# Nanobody replacements against a bacterial cupin domain

How can a binder cover greasy side chains without stranding the charges beside them? That is the problem posed by this site on a bacterial (S)-ureidoglycine aminohydrolase cupin domain-containing protein. Its strands mix hydrophobic and polar residues, and its loops carry both acidic and basic groups.

Target: MNVKIPSVAGAANIDLKPIGQRDGADQGDPQVSAHTISNDGSIHVGVWECTPGGWPIVDRGDTEVASIVSGKGVITDADGAEQALVPGSVVTLPKGWSGRWDITETLRKVYVIVA

Starting nanobody: EVQLVESGGGLVQAGDSLRLSCTASGRTFGIYAAAWFRQAPGKEREFVSVIRLRKGSTDYADSVRGRFSISADSAKNTVYLQMNSLKPEDTAVYYCAVDLINRGVRASNVNGYDHWGQGTQVTVSS

Structure prediction before any mutation:
Amino acid sequence: MNVKIPSVAGAANIDLKPIGQRDGADQGDPQVSAHTISNDGSIHVGVWECTPGGWPIVDRGDTEVASIVSGKGVITDADGAEQALVPGSVVTLPKGWSGRWDITETLRKVYVIVA
Amino acid sequence: EVQLVESGGGLVQAGDSLRLSCTASGRTFGIYAAAWFRQAPGKEREFVSVIRLRKGSTDYADSVRGRFSISADSAKNTVYLQMNSLKPEDTAVYYCAVDLINRGVRASNVNGYDHWGQGTQVTVSS
């Protein structure tokens, strides 16, 4: 049996399915769109886009690695440390992490989530 | 691919209890959340309850809070909805749904779910 290689060409430009408002938003009215590249239950890979707004994260339930394709934002840790999100940024949000996202220009990321 | 089968529906009297089951088969590893929705004739599908399987947290629509309880048995790949103090307005087809991705949208948003069961009828007579 041959192993398939799920892929997408040009993640910056593919059409994404509109999903709706980001849950828990306390700033703006951020709207989410997404596309799943692969999900075998253990590792989930996709493309995600969200319009400006902000929301907290409390006790993240999984680990995410994300590469920012376009847009701008900031990740703020629970103790106030900030990381800018710009095209080319790579961030790891480990399981258990608390903090917040604040998006200032519609942001698209390619992400990997490990259960 | 995930397949979902609901069971446990039926005809009951107001005040009675029912327990619905939703059993997942196929690729069942990695389910983020499972939810129940219901649809009465001529109405839109509405949120009933969700369980977030990695944290175990639950939430409910206001109309059922205190009467319904959602739970999961991961060993059986099954999610349950215990429905107590049933009312005629609870009459609907009940659907289970699973979120494989965690898109970060509200649990009540039907677009946040990847797979749906075919539904089980619950009818509550007065």
């Amino acid at each position: 049996m041959n192993v398939k290689i799920p892929s997408v060409a040009g993640a910056a430009n593919i059409d994404l399915k509109p999903i709706g408002q980001r849950d828990g938003a306390d700033q703006g009215d951020p709207q989410v769109s997404a596309h799943t590249i692969s999900n075998d239950g253990s590792i989930h890979v996709g493309v995600w886009e969200c319009t400006p707004g902000g929301w907290p994260i409390v006790d993240r339930g999984d680990t995410e690695v994300a590469s920012i394709v376009s847009g701008k934002g900031v990740i703020t840790d629970a103790d106030g440390a900030e990381q800018a999100l710009v095209p080319g940024s790579v961030v790891t949000l480990p399981k258990g992490w608390s903090g917040r996202w604040d998006i200032t220009e519609t942001l698209r990321k390619v992400y990997v989530i490990v259960a | 691919e995930v397949q979902l089968v609901e069971s446990g529906g039926g005809l009951v009297q107001a005040g009675d209890s029912l327990r619905l089951s939703c059993t997942a088969s196929g690729r069942t590893f990695g389910i983020y959340a499972a939810a129940w929705f219901r649809q009465a004739p001529g109405k839109e599908r509405e949120f009933v309850s969700v369980i977030r399987l990695r944290k175990g947290s639950t939430d409910y629509a206001d109309s059922v809070r205190g009467r319904f309880s959602i739970s999961a048995d991961s060993a059986k790949n099954t999610v349950y909805l215990q429905m107590n103090s049933l009312k005629p307005e609870d009459t609907a087809v009940y659907y289970c749904a699973v979120d494989l991705i965690n898109r970060g949208v509200r649990a009540s948003n039907v677009n946040g779910y990847d797979h749906w069961g075919q539904g089980t009828q619950v009818t509550v007579s007065s």

Every structure and outcome here is computed, and no affinity has been measured. Numbering runs sequentially along each chain rather than following an antibody scheme. Each candidate is built on the current lead and compared with it. The first lead is the starting nanobody, which has no reliably modelled position on the target.

## L100→M

What does a more flexible hydrophobic side chain do in the binder's CDR3?

Prediction: Computed binding goes down. Neither version docks convincingly, so no contacts explain the difference. L100 stays.

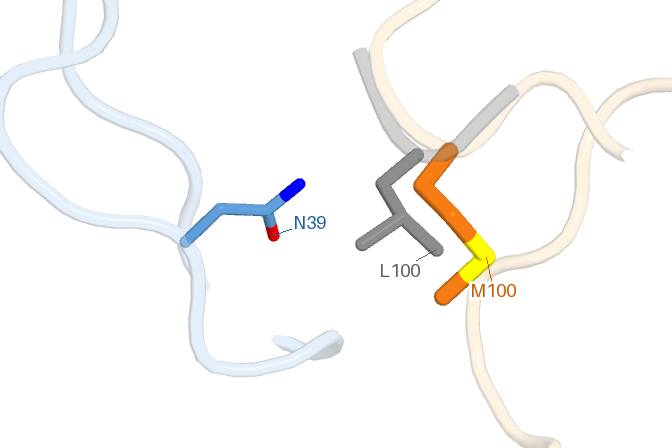
L100→M beside target N39, with the old side chain gray, the new one orange and target residues blue. In every panel, a dashed line is a polar contact in that particular model; the description keeps to bonds found in a majority of the models.

## G104→N and R106→Y

What if CDR3 trades a glycine for an amide and a positive charge for a ring?

Prediction: The pair is expected to be harmful and is dropped. The placement remains uncertain, and neither replacement can be blamed individually.

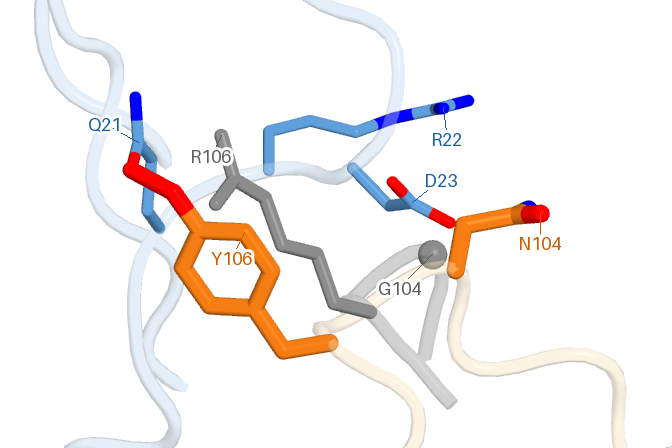
G104→N and R106→Y with target Q21, R22 and D23.

## R103→L and R106→K

Suppose two CDR3 arginines become a leucine and a lysine?

Prediction: Computed binding goes up, and both enter the lead. A credible complex appears. L103 rests against target I19 and A34, while K106 hydrogen-bonds to target Q21 and lies against D23. Hydrophobic now meets hydrophobic, and an amine sits near an acid, although the two contributions cannot be separated.

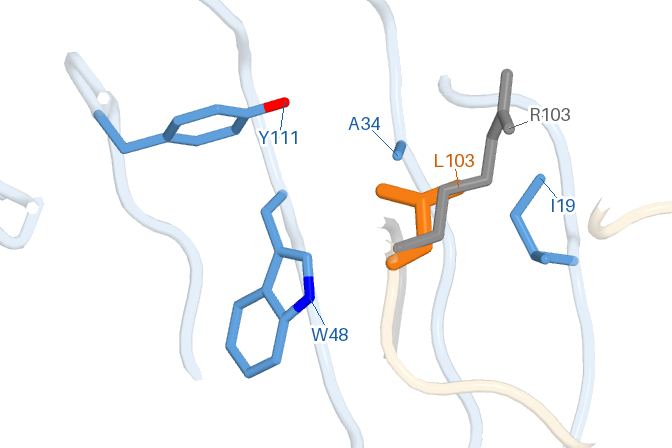
R103→L with target I19, A34, W48 and Y111.

## K106→E

How does reversing the charge at this CDR3 position fare?

Prediction: Modelled binding falls sharply, so K106 stays. The lysine touches target Q21 and D23, whereas the glutamate leaves no dependable complex. Repulsion from D23 is a likely cause.

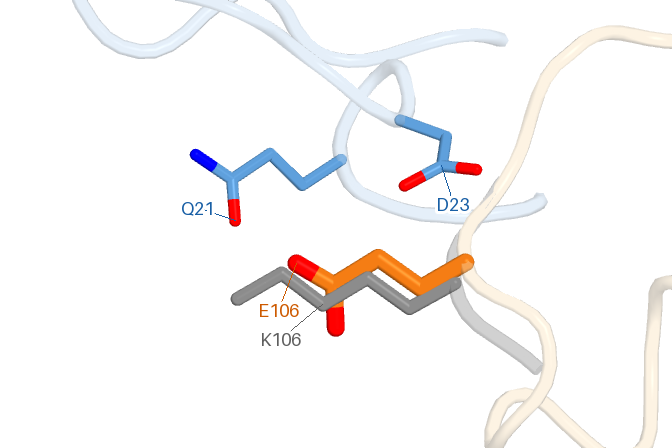
K106→E with target Q21 and D23.

## V105→G

What happens when the neighbouring CDR3 side chain is removed?

Prediction: This is predicted to be harmful. V105 nestles against target I19 and V32, and with glycine the docking becomes uncertain. Lost hydrophobic contact and a looser backbone could both contribute. Valine is kept.

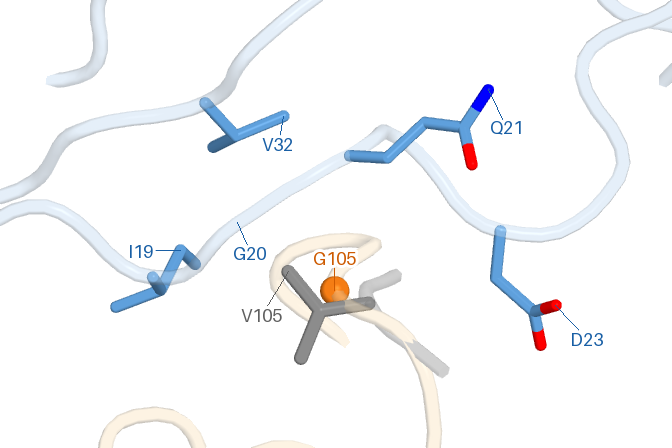
V105→G with target I19, G20, Q21, D23 and V32.

## R54→H

Can histidine stand in for arginine in CDR2?

Prediction: Computed binding goes down, and R54 remains. Arginine only grazes target G61, yet the histidine version has no reliable placement. So faint a contact explains little, though reach or charge may matter.

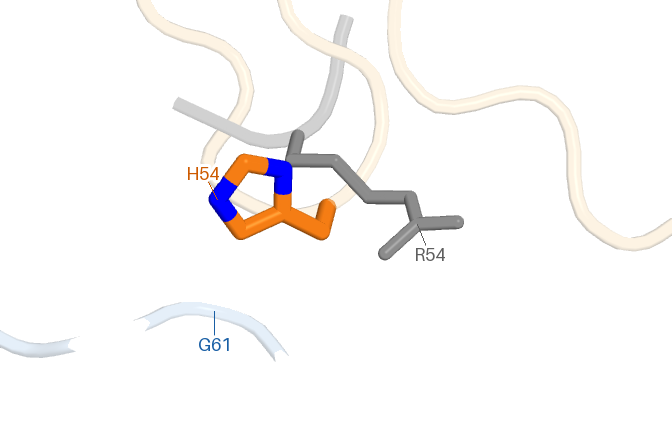
R54→H with target G61.

## N111→W

How does a large aromatic ring fare at this CDR3 position?

Prediction: The replacement is expected to hurt binding and is discarded. The binder's N111 lies against target I19, but with tryptophan the complex is no longer well defined. There may be too little room for an indole.

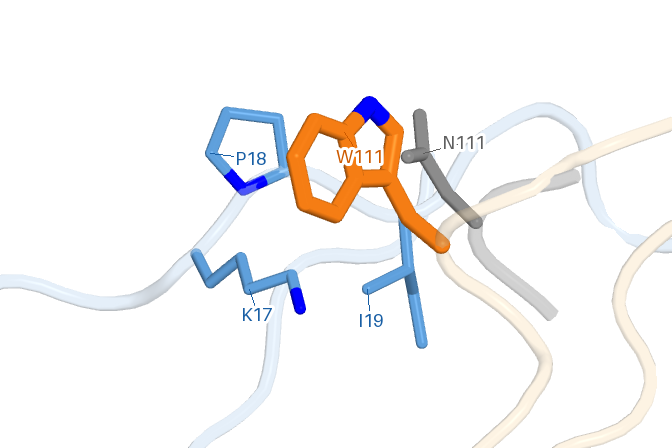
N111→W with target K17, P18 and I19.

## I101→K

What if a branched hydrophobic residue in CDR3 becomes long and charged?

Prediction: Up goes computed binding, and K101 joins the lead. Both residues lean on target H44. Elsewhere, binder F29 gains contact with target S42 and binder K106 with target Q21, while L103 leaves target I19. Lysine's flexibility may let the interface settle differently, but no new charge pair explains the gain.

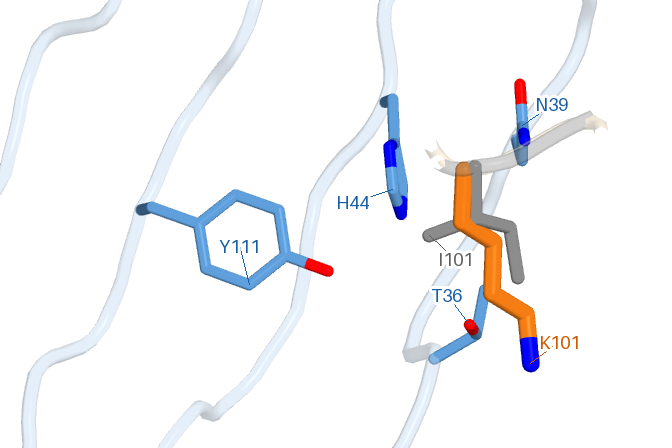
I101→K with target T36, N39, H44 and Y111.

## K101→Y

Would an aromatic ring suit the same position?

Prediction: It is predicted to be very harmful, so K101 stays. Lysine's contact with target H44 gives way to an uncertain placement overall. A rigid ring may fit poorly where aliphatic chains are accepted.

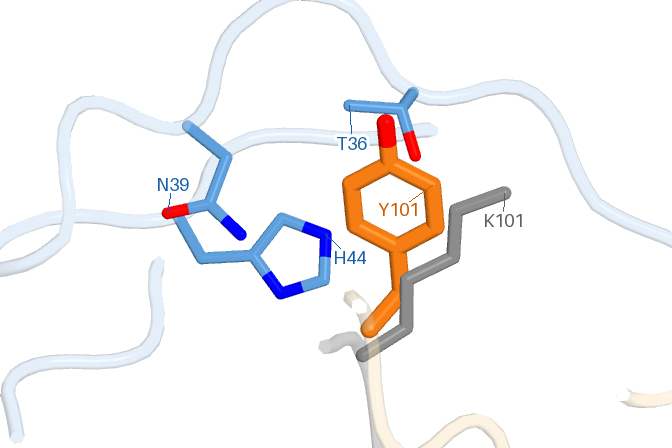
K101→Y with target T36, N39 and H44.

## R27→Q

What follows when a CDR1 arginine becomes neutral but stays polar?

Prediction: Computed binding drops, and R27 is retained. Arginine hydrogen-bonds to the backbone of target N39 and lies against D40. Glutamine makes no lasting contact, and binder V105 also loses target G20. Length and positive charge probably suit this acidic loop.

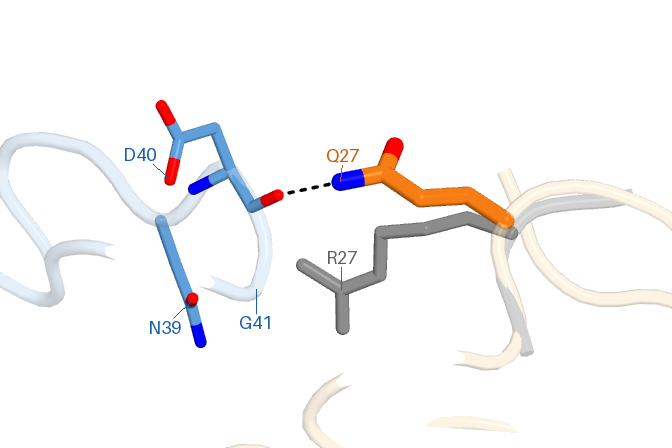
R27→Q with target N39, D40 and G41.

## K101→I and D114→E

What about restoring isoleucine while lengthening an acidic CDR3 residue?

Prediction: Together they lower modelled binding, and neither is kept. I101 still meets target H44, and binder L103 regains target I19. Neither acid at 114 holds a target contact. The result agrees with the earlier preference for lysine, though E114 may share the blame.

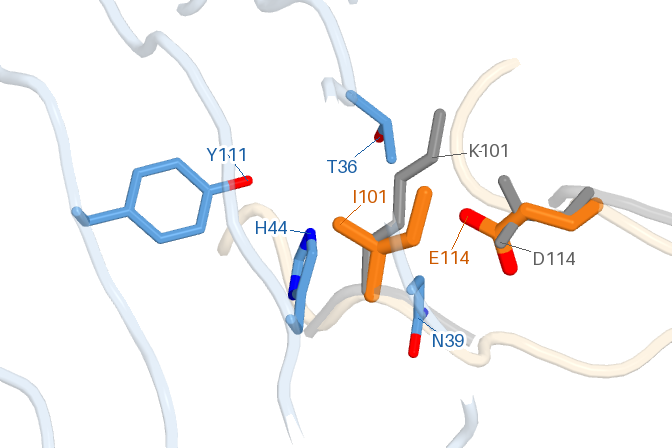
K101→I and D114→E with target T36, N39, H44 and Y111.

## G104→K

What does a lysine do in place of this CDR3 glycine?

Prediction: The replacement is predicted to be helpful and is carried forward. Glycine's backbone hydrogen-bonds to target R22 and D23. Lysine keeps the D23 bond and lies against R22 instead, perhaps using its hydrocarbon stem, since both tips are positive.

Binder L103 gains target I19 and W48, and binder N109 gains contact with target G20 while losing a hydrogen bond to the I19 backbone. Binder Y32 loses its bond to target D62. The added packing may outweigh these losses.

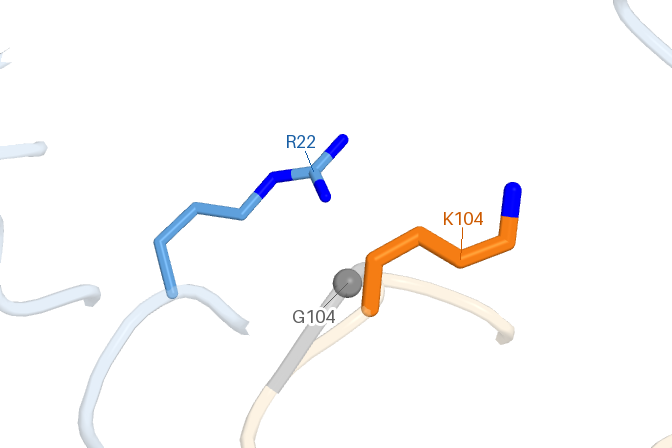
G104→K with target R22.

## K106→Y

How does tyrosine fare here as a single replacement?

Prediction: Computed binding goes down, leaving K106 in place. Tyrosine preserves the backbone pairing with target Q21 and the contact with Q21 and D23, but loses the other hydrogen bond to Q21. Binder K101 also loses its bond to target H44, and L103 slips off target I19. Together with the glutamate result, this suggests that positive charge is useful here.

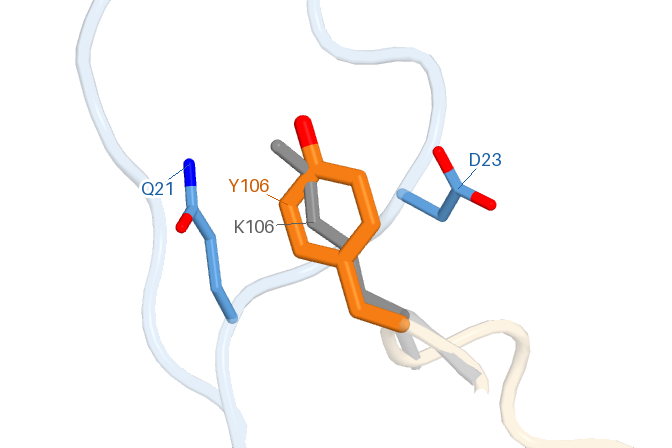
K106→Y with target Q21 and D23.

## K55→D and N109→A

What comes of reversing a CDR2 charge while trimming a CDR3 side chain?

Prediction: Modelled binding rises, and both enter the lead. Neither residue at 55 steadily touches the target. N109 rests on target G20, whereas alanine just brushes I19 and G20. Binder K101 gains target I19 as L103 loses it, F29 shifts from target S42 to D40, and binder R52 loses its salt bridge to target D23. These mixed changes explain little, and neither replacement can take the credit alone.

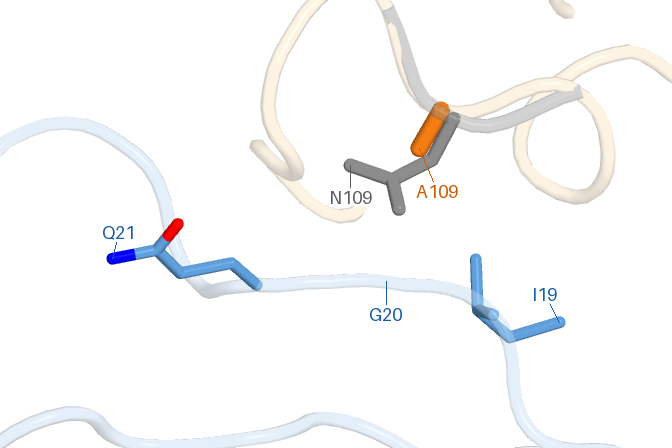
N109→A with target I19, G20 and Q21.

## G112→I

What if another CDR3 glycine gains a hydrophobic side chain?

Prediction: This is expected to be harmless, with computed binding about level, and the current lead keeps G112. Both residues only skim target I19, so the extra bulk apparently finds little to hold.

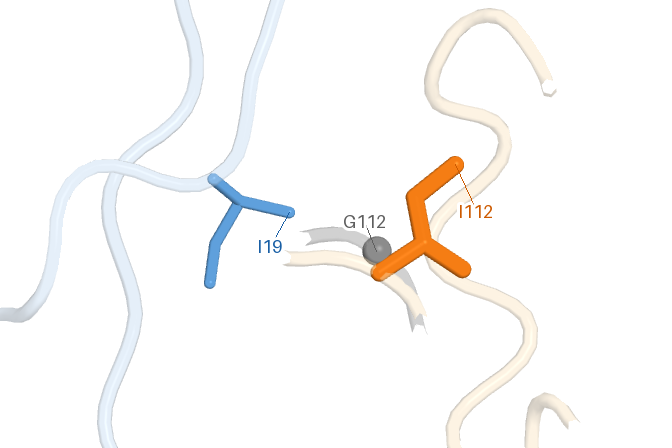
G112→I with target I19.

## F29→Y and K101→W

How does a hydroxyl in CDR1 combine with an indole in CDR3?

Prediction: Computed binding goes down steeply, and both are rejected. Y29 keeps target G41 but loses D40. W101 hydrogen-bonds to target N39 and spreads across G41, I43, H44, I113 and A115. However, lysine's contact with target I19 and its backbone bond to H44 disappear, and binder L103 leaves target W48.

A broader footprint need not mean a better fit. The ring may displace CDR3, which would fit the tyrosine result at 101, but F29→Y could also contribute.

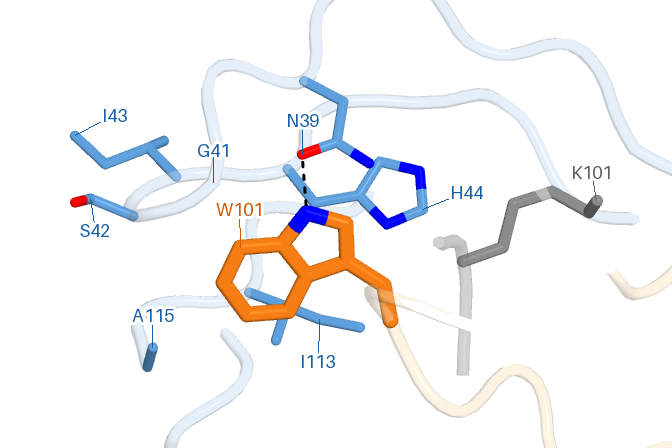
K101→W with target N39, G41, S42, I43, H44, I113 and A115.

## The resulting nanobody

The best design carries K55→D, I101→K, R103→L, G104→K, R106→K and N109→A. Its predicted binding is far better than that of the start, and its interface is confidently modelled.

Final nanobody: EVQLVESGGGLVQAGDSLRLSCTASGRTFGIYAAAWFRQAPGKEREFVSVIRLRDGSTDYADSVRGRFSISADSAKNTVYLQMNSLKPEDTAVYYCAVDLKNLKVKASAVNGYDHWGQGTQVTVSS

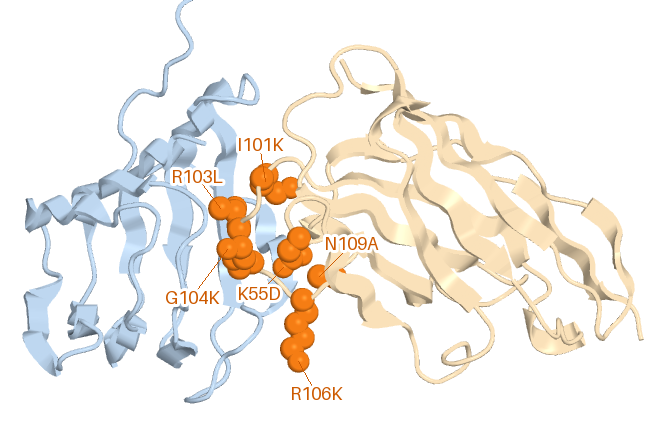
The final complex, with the target pale blue, the binder pale orange and side chains that differ from the start shown as orange spheres.

## What does this target want?

The predictions favor an interface carried mainly by CDR3. Hydrophobic L103 meets target W48, and V105 covers target I19, G20, Q21 and V32. Lysines suit 101, against target I19 and H44; 104, against target R22; and 106, against target Q21 and D23. All three also hydrogen-bond through their backbones, as L100 does to target N39. The binder's modestly sized N111 fits along target K17, P18 and I19.

Outside CDR3, the models favor arginines that reach target backbone: R27 to N39 and D40, and R54 to G61. Binder F29 lies over target D40 and G41.

The predictions argue against aromatic rings at binder positions 101, 106 and 111, an acid at 106, removal of the side chain at 105, and shorter substitutes for the arginines at 27 and 54.